User: Which surface of the target, a lysozyme from Faecalibacterium prausnitzii, does this minibinder cover?

Target: MSSLLDLANSEFEYEGQASYDRKQNLLQQLRLLTSTRKGSVPLDRDLGLDFSFVDRPIGVVRSLYAAQITEAISKYIPSLKIVEIKWSGGADGHFYPRVVVSDAG

Starting binder: SNNDEEDIEELRELLEELLELVKELRKAKGDSRKILRKILKVRERIVEIIDKSEYSKEKFRELSKEIAKKAKDPKDKHTFNIIIRNLV

Predicted starting complex, target first:
Amino acid sequence: MSSLLDLANSEFEYEGQASYDRKQNLLQQLRLLTSTRKGSVPLDRDLGLDFSFVDRPIGVVRSLYAAQITEAISKYIPSLKIVEIKWSGGADGHFYPRVVVSDAG
Amino acid sequence: SNNDEEDIEELRELLEELLELVKELRKAKGDSRKILRKILKVRERIVEIIDKSEYSKEKFRELSKEIAKKAKDPKDKHTFNIIIRNLV
């Protein structure tokens, strides 16, 4: 795969005051949400992200990822909201999102 | 010129459409791919317009803030703003 973009391994940062256990639970929920292919869970076909757009130009992929993850968090982890999505390459030359979240209030 | 005025009016319409698509995405059950494809088309046209000039890009920023205020649901306003920041 020549993709420089790795959406299934999104990174997460939490901005806020939360216990270690709550933070780990939230991060686990986020990882499940972004690594699950939408439609693959029989009793919850809405859970996850649609990865059908990963071969499109990076600007398209970024836009559709932002739309999907914002909506998915709103539906499945409503205690959180996205603060920003950072799109940076690592030293290994791969691009992946780093999603900064905070408490919705 | 007239082309600038037409482009700015089109940006407004595209941003209003984007806000409606955000609302549809929030309310969608099941397959959202049709909604995502419409968002893609709106993005493609927005990018075409704002790439024409710095003037169009500045107007895009102004209109984005204006249209976001029209959102009646805070979740839609938030999603719209996140998408806007990731359009380009």
């Amino acid at each position: 795969m020549s993709s420089l973009l790795d959406l299934a391994n999104s990174e997460f940062e939490y901005e806020g005051q939360a216990s270690y256990d709550r933070k780990q639970n939230l991060l686990q929920q986020l990882r499940l949400l972004t690594s699950t292919r939408k439609g693959s869970v029989p009793l919850d076909r809405d859970l996850g992200l649609d990865f059908s757009f990963v071969d499109r130009p990076i600007g398209v992929v970024r836009s559709l990822y932002a739309a999907q993850i914002t909506e998915a968090i709103s539906k499945y982890i409503p205690s959180l909201k996205i603060v920003e999505i950072k799109w940076s390459g690592g030293a290994d030359g791969h691009f992946y999102p780093r999603v900064v979240v905070s408490d919705a209030g | 010129s007239n082309n600038d005025e037409e482009d700015i009016e089109e940006l407004r319409e595209l941003l209003e459409e984007l806000l409606e698509l955000v609302k549809e995405l929030r309310k969608a059950k099941g397959d959202s791919r049709k909604i995502l494809r419409k968002i893609l088309k709106v993005r493609e046209r927005i990018v075409e317009i704002i790439d024409k000039s710095e003037y169009s890009k500045e107007k895009f920023r102004e209109l984005s803030k204006e249209i976001a205020k029209k959102a009646k649901d805070p979740k839609d306003k938030h999603t719209f703003n996140i998408i806007i920041r990731n359009l380009v």

Reply: Mainly the target helix running from Gly59 to Lys75, whose face offers nonpolar Val60, Leu64 and Ala67 among polar neighbors. The binder's first two helices lie against it, the second reaching loop residues Lys38 and Asp50, while its fourth helix extends to the strand around target Ile82 and Trp87. Every structure here, and every gain, loss or tie, is a computed estimate rather than a measurement.

User: What happens with L36I and L40F?

Reply: Binder Leu36 packs against target Asp50, Phe53, Leu64 and Gln68, and Leu40 against target Val60. The variant is predicted to bind worse, with no reliable binding pose. Branching near the backbone at 36 or a bulky ring at 40 may spoil the fit.

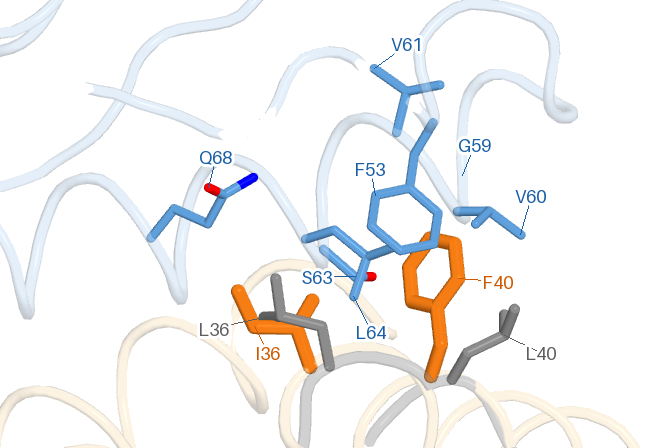
L36I and L40F overlaid on the earlier pose near target Phe53, Val60 and Leu64, with old side chains gray, new ones orange and target residues blue. These views use one predicted model apiece and draw its polar contacts as dashes; the text goes by what most predictions agree on, which may be fewer bonds.

User: And L25I with N86F?

Reply: Binder Leu25 rests on target Ala67 and Glu71, while Asn86 hydrogen-bonds to target Ser63 and Trp87. This pair underperforms in silico and cannot be placed with confidence. Phenylalanine cannot make an amide's hydrogen bonds, though the isoleucine could also be responsible.

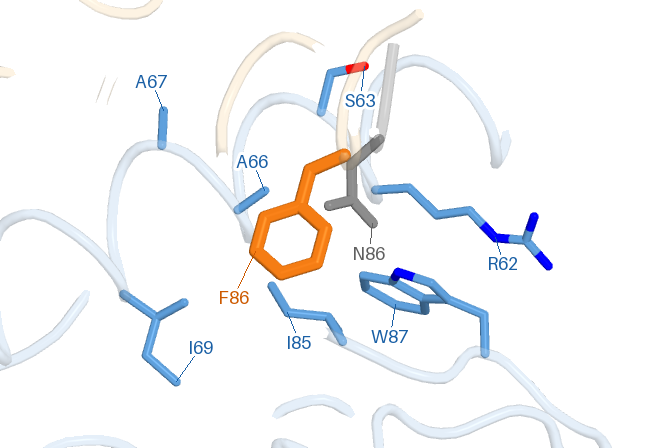
N86F superimposed on the earlier pose, near target Ser63, Ala66 and Trp87.

User: What about K75M and R85F?

Reply: Binder Lys75 and Arg85 only graze target Ser74 and Val83, respectively. Replacing them is predicted to destabilize the complex, leaving the pose uncertain. Such faint contacts do not explain the result.

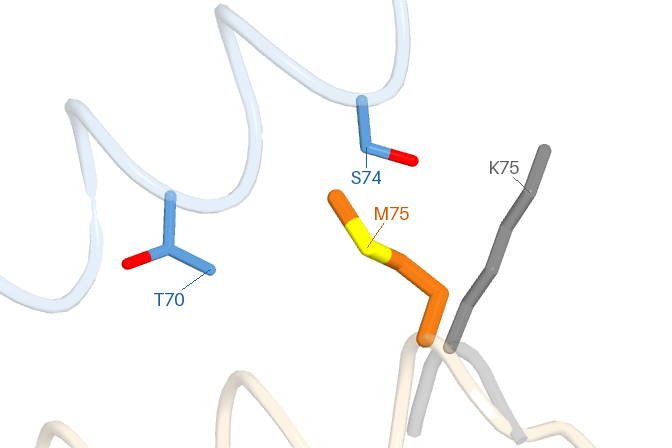
K75M laid over the earlier pose, beside target Thr70 and Ser74.

User: How does S32D fare?

Reply: Binder Ser32 hydrogen-bonds to target Lys38. The variant is predicted to bind worse, and no dependable pose emerges. Aspartate might pair with lysine, but the target's acidic residues in this region could repel it.

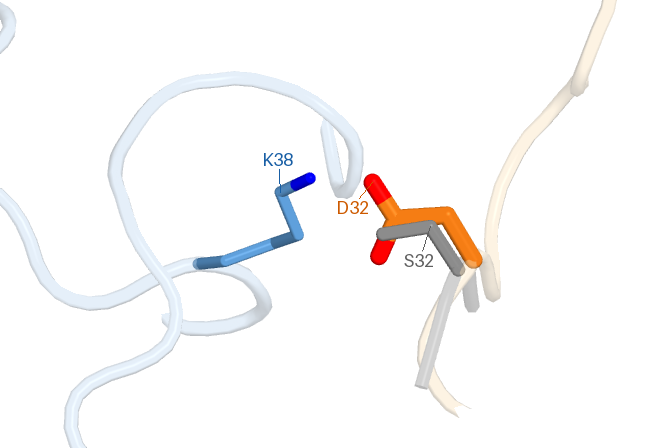
S32D overlaid on the earlier pose, next to target Lys38.

User: What does R43K do?

Reply: Binder Arg43 lies against target Gly59 and Val60, hydrogen-bonding to the Gly59 backbone and to Ser63. Lysine underperforms in silico, without a trustworthy pose. It may keep the cost of placing a charge near Val60 while failing to reproduce arginine's hydrogen bonds.

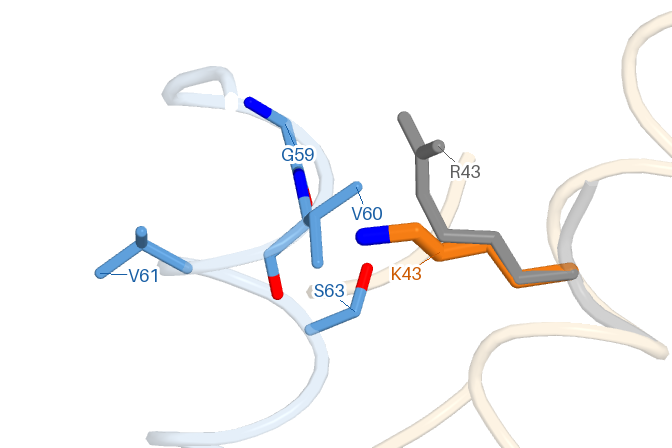
R43K superimposed on the earlier pose, by target Gly59, Val60 and Ser63.

User: And R33K together with H78R?

Reply: Binder Arg33 touches target Asp50, while His78 leans on target Lys81 and hydrogen-bonds to the target's Ile82 backbone. Predicted binding is worse, and the placement is unresolved. Arginine beside that lysine could be repelled, but the two substitutions cannot be separated.

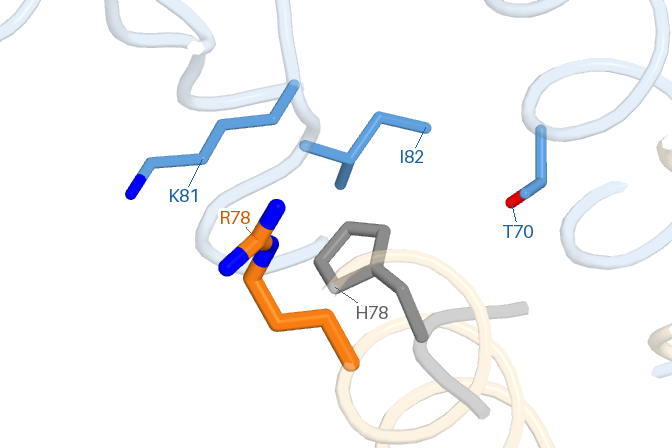
H78R with target Thr70, Lys81 and Ile82.

User: What comes of T79A?

Reply: Binder Thr79 packs against target Thr70. The variant is predicted to bind far better and becomes the current lead. Ala79 only brushes Thr70, which binder Ile83 now reaches, and binder Arg26 and Ser32 gain hydrogen bonds to target Ser74 and Glu71. Packing on target Phe53 and the bond to the Gly59 backbone disappear. Alanine favors helices, and its smaller size probably lets the binder settle differently against the target.

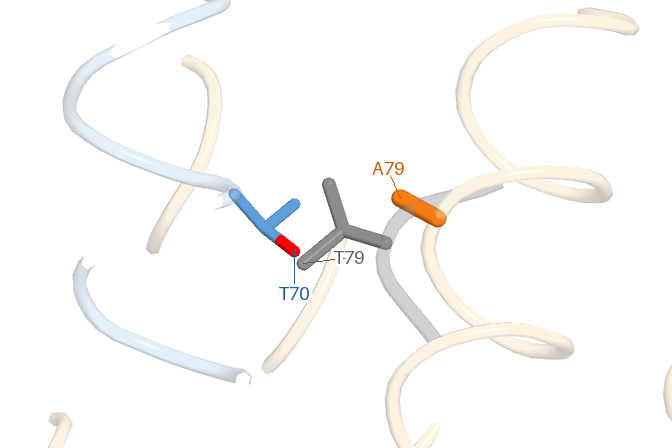
T79A opposite target Thr70.

User: On that background, what about G30A and N86D?

Reply: Binder Gly30, in a loop, skims target Asp46 and Lys75. Asn86 hydrogen-bonds to target Ser63 and Trp87 and packs on Ala66 and Ile85. The pair is predicted to destabilize the complex greatly, with no credible pose. The loop may need glycine's flexibility, or a charge at 86 may be costly to bury.

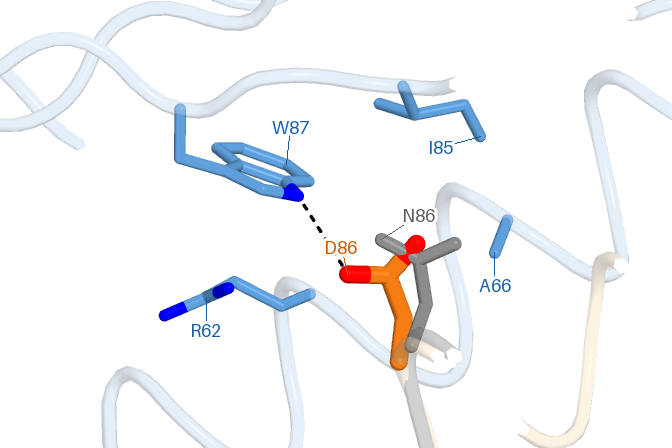
N86D among target Arg62, Ala66, Ile85 and Trp87.

User: How about L40A?

Reply: Binder Leu40 sits against target Val60. Alanine outperforms it in silico, so L40A joins T79A in the current lead. Ala40 packs on target Leu64, and binder Glu44 reaches Val60. Less bulk plausibly lets the helices nest more comfortably. That comes despite binder Asp31 approaching the like-charged target Asp50, and the loss of hydrogen bonds from binder Ser32 and Arg43.

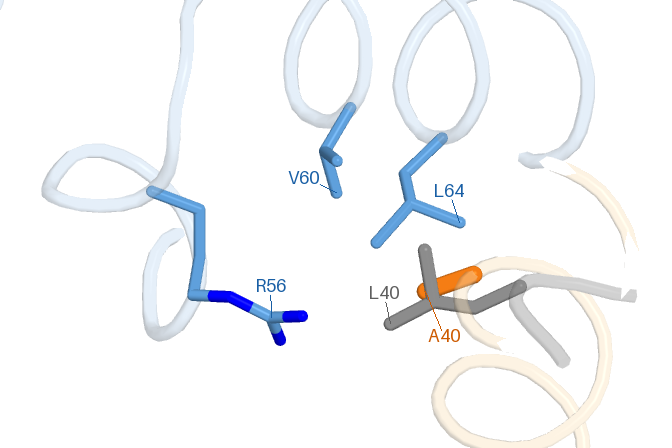
L40A with target Arg56, Val60 and Leu64.

User: What happens with R43A and H78N?

Reply: In the current lead, binder Arg43 simply lies on target Gly59 and Val60, and His78 hydrogen-bonds to the target's Ile82 backbone. Together the substitutions are predicted to stabilize the complex, and both are carried forward. Ala43 still touches Val60, and Asn78 keeps the backbone bond. Binder Glu44 forms a salt bridge with target Arg56, Ser32 regains target Glu71, and Asp31 is no longer close to target Asp50. Removing an arginine that had lost its hydrogen bonds may help, although neither substitution is tested alone.

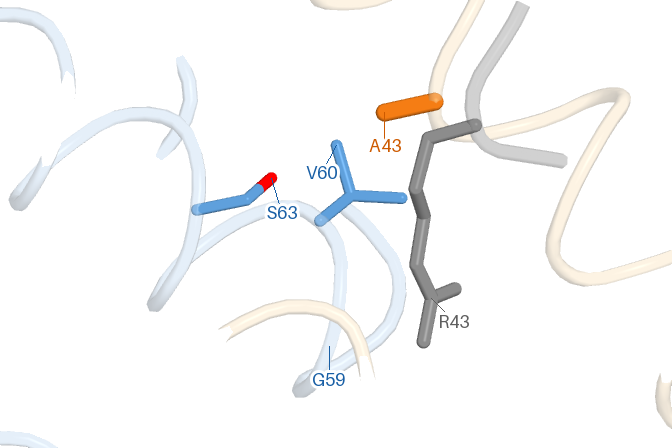
R43A beside target Gly59, Val60 and Ser63.

User: And I39K?

Reply: Binder Ile39 packs against target Leu64. Predicted binding is far worse with lysine. Lys39 lies on target Ala67 instead, binder Leu36 also loses Leu64, and Ser32 loses its bond to target Glu71. The likely problem is a charge in a nonpolar patch, where it is poorly hydrated and leaves Leu64 less covered.

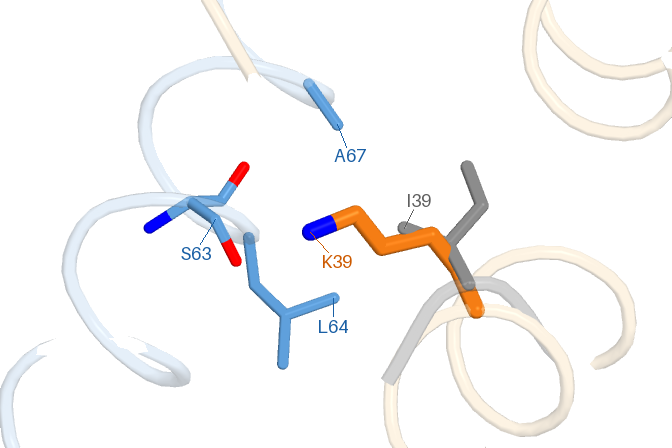
I39K near target Ser63, Leu64 and Ala67.

User: What do R33M and L36N do?

Reply: Binder Arg33 rests on target Lys38 and Asp50, and Leu36 on target Leu64 and Gln68. The variant performs about the same in silico, so the current lead stays. Met33 keeps arginine's partners, while Asn36 keeps leucine's, adds target Phe53 and hydrogen-bonds to Gln68. That bond may offset the lost hydrophobicity, or the two substitutions may compensate for each other.

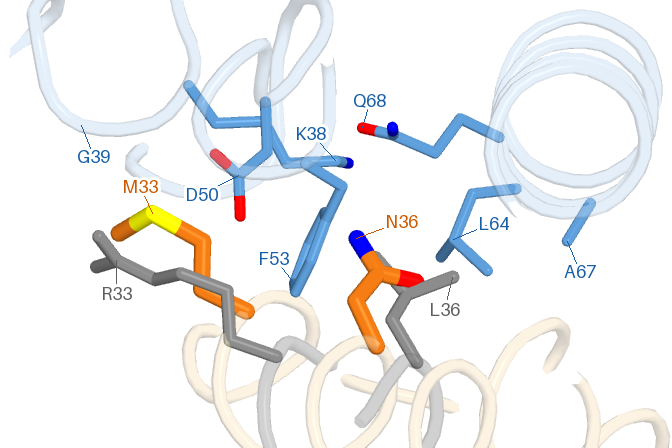
L36N and R33M with target Lys38, Asp50, Phe53, Leu64 and Gln68.

User: How do A43L and R85E compare?

Reply: Binder Ala43 touches target Val60, and Arg85 has only a glancing contact with target Val83. Predicted binding is essentially unchanged, and neither is kept. Leu43 spreads across target Val60, Ser63 and Leu64, while Glu85 has no consistent partner. Binder Leu36, Asn86 and Leu87 each give up some packing, so the extra contact may merely replace contact elsewhere.

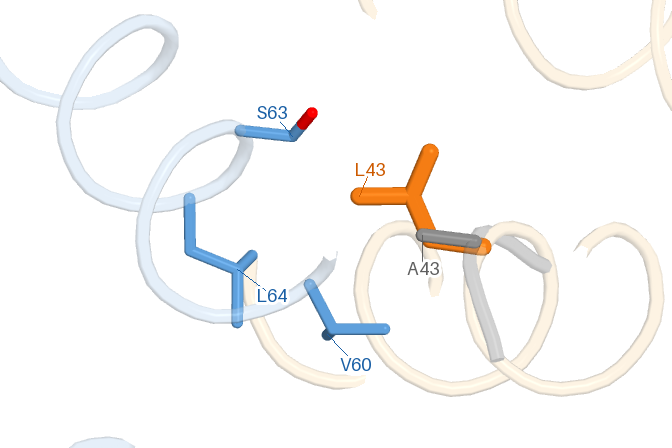
A43L against target Val60, Ser63 and Leu64.

User: What about L25M with R33Y?

Reply: Binder Leu25 covers target Ala67 and Glu71, and Arg33 meets target Lys38 and Asp50. This variant underperforms in silico. Met25 retains leucine's partners, but Tyr33 touches only Asp50, and binder Arg26 leaves target Thr70. A rigid ring may follow the target's loops less well than a flexible chain, though the methionine could contribute.

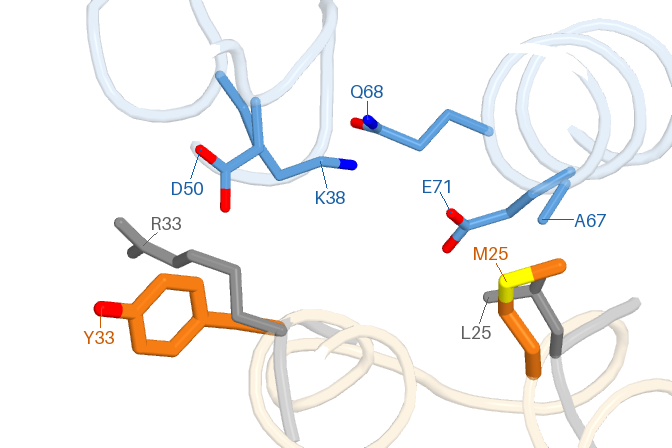
L25M and R33Y near target Lys38, Asp50, Ala67 and Glu71.

User: And N86Q?

Reply: Binder Asn86 now hydrogen-bonds to target Trp87 and, through a backbone interaction, to Arg62, while packing on Arg62 and Ala66. The predicted stability of the complex hardly changes, and asparagine stays. Gln86 preserves both bonds and trades Ala66 for Ser63, suggesting that the neutral amide matters more than its exact reach.

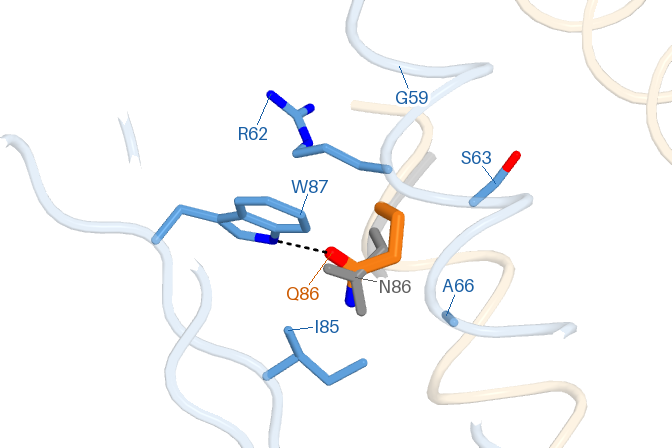
N86Q with target Arg62, Ser63, Ala66 and Trp87.

User: What is the effect of L36F?

Reply: Binder Leu36 fits against target Leu64 and Gln68. With phenylalanine, the design is predicted to bind worse. The ring keeps Gln68 but leaves Leu64 for target Ala67 and Glu71. It is probably too large for leucine's place and ends up on a more polar surface.

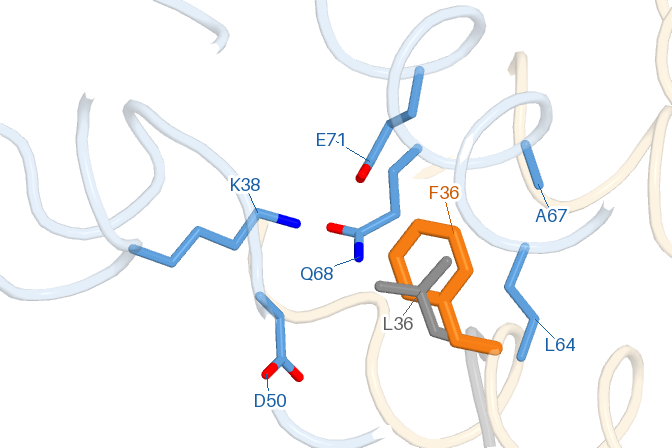
L36F among target Leu64, Ala67, Gln68 and Glu71.

User: And R26H with I83Y?

Reply: Binder Arg26 packs on target Thr70 and hydrogen-bonds to Ser74, while Ile83 covers target Ala66 and Ala67. The pair underperforms in silico by a wide margin. His26 touches target Glu71 instead of arginine's partners. Tyr83 stays on both alanines and bonds to the Ala67 backbone, but binder Leu36 loses target Leu64. Histidine's shorter reach, tyrosine's bulk or both may be responsible.

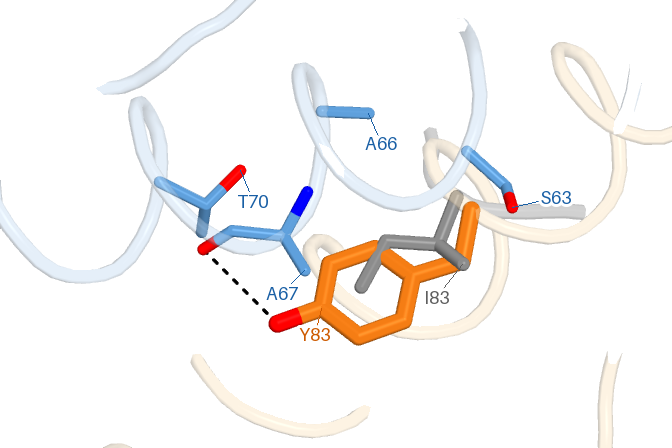
I83Y with target Ser63, Ala66, Ala67 and Thr70.

User: Which design comes out best overall?

Reply: The one carrying L40A, R43A, H78N and T79A. It is predicted to bind far better than the starting design, with a confidently modelled interface.

Final binder: SNNDEEDIEELRELLEELLELVKELRKAKGDSRKILRKIAKVAERIVEIIDKSEYSKEKFRELSKEIAKKAKDPKDKNAFNIIIRNLV

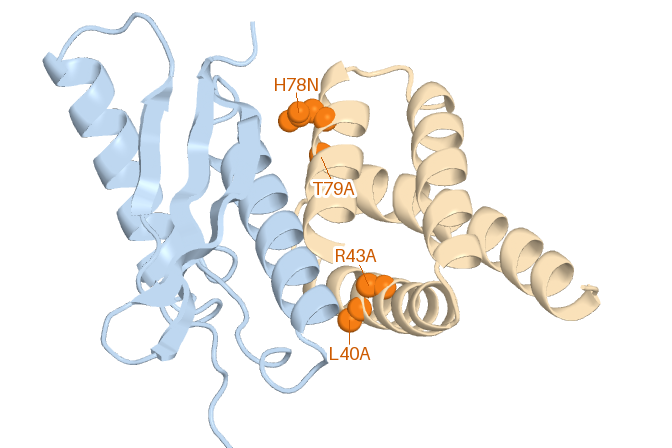
The whole final complex, with the target pale blue, the binder pale orange and side chains that differ from the start as orange spheres.

User: So what does this target want from a binder?

Reply: The predictions favor close, mostly nonpolar packing along its helix. Binder Leu36 and Ile39 cover target Leu64, and binder Leu25 and Ile83 cover target Ala67. Small side chains suit binder positions 79 and 40, where alanine helps on its own, most strongly at 79. At 43, alanine serves and leucine appears tolerated.

Around that core, the models favor polar partners: binder Arg26 for target Ser74, Ser32 for target Glu71, Glu44 for target Arg56, Asn78 for the target's Ile82 backbone, and a neutral amide at 86 for target Trp87.

They disfavor lysine at binder position 39 most clearly, along with phenylalanine at 36 and, in the starting design, aspartate at 32 and lysine at 43. Aromatic rings at 33, 40, 83 and 86, and aspartate at 86, are also suspect, although each appears only alongside another substitution.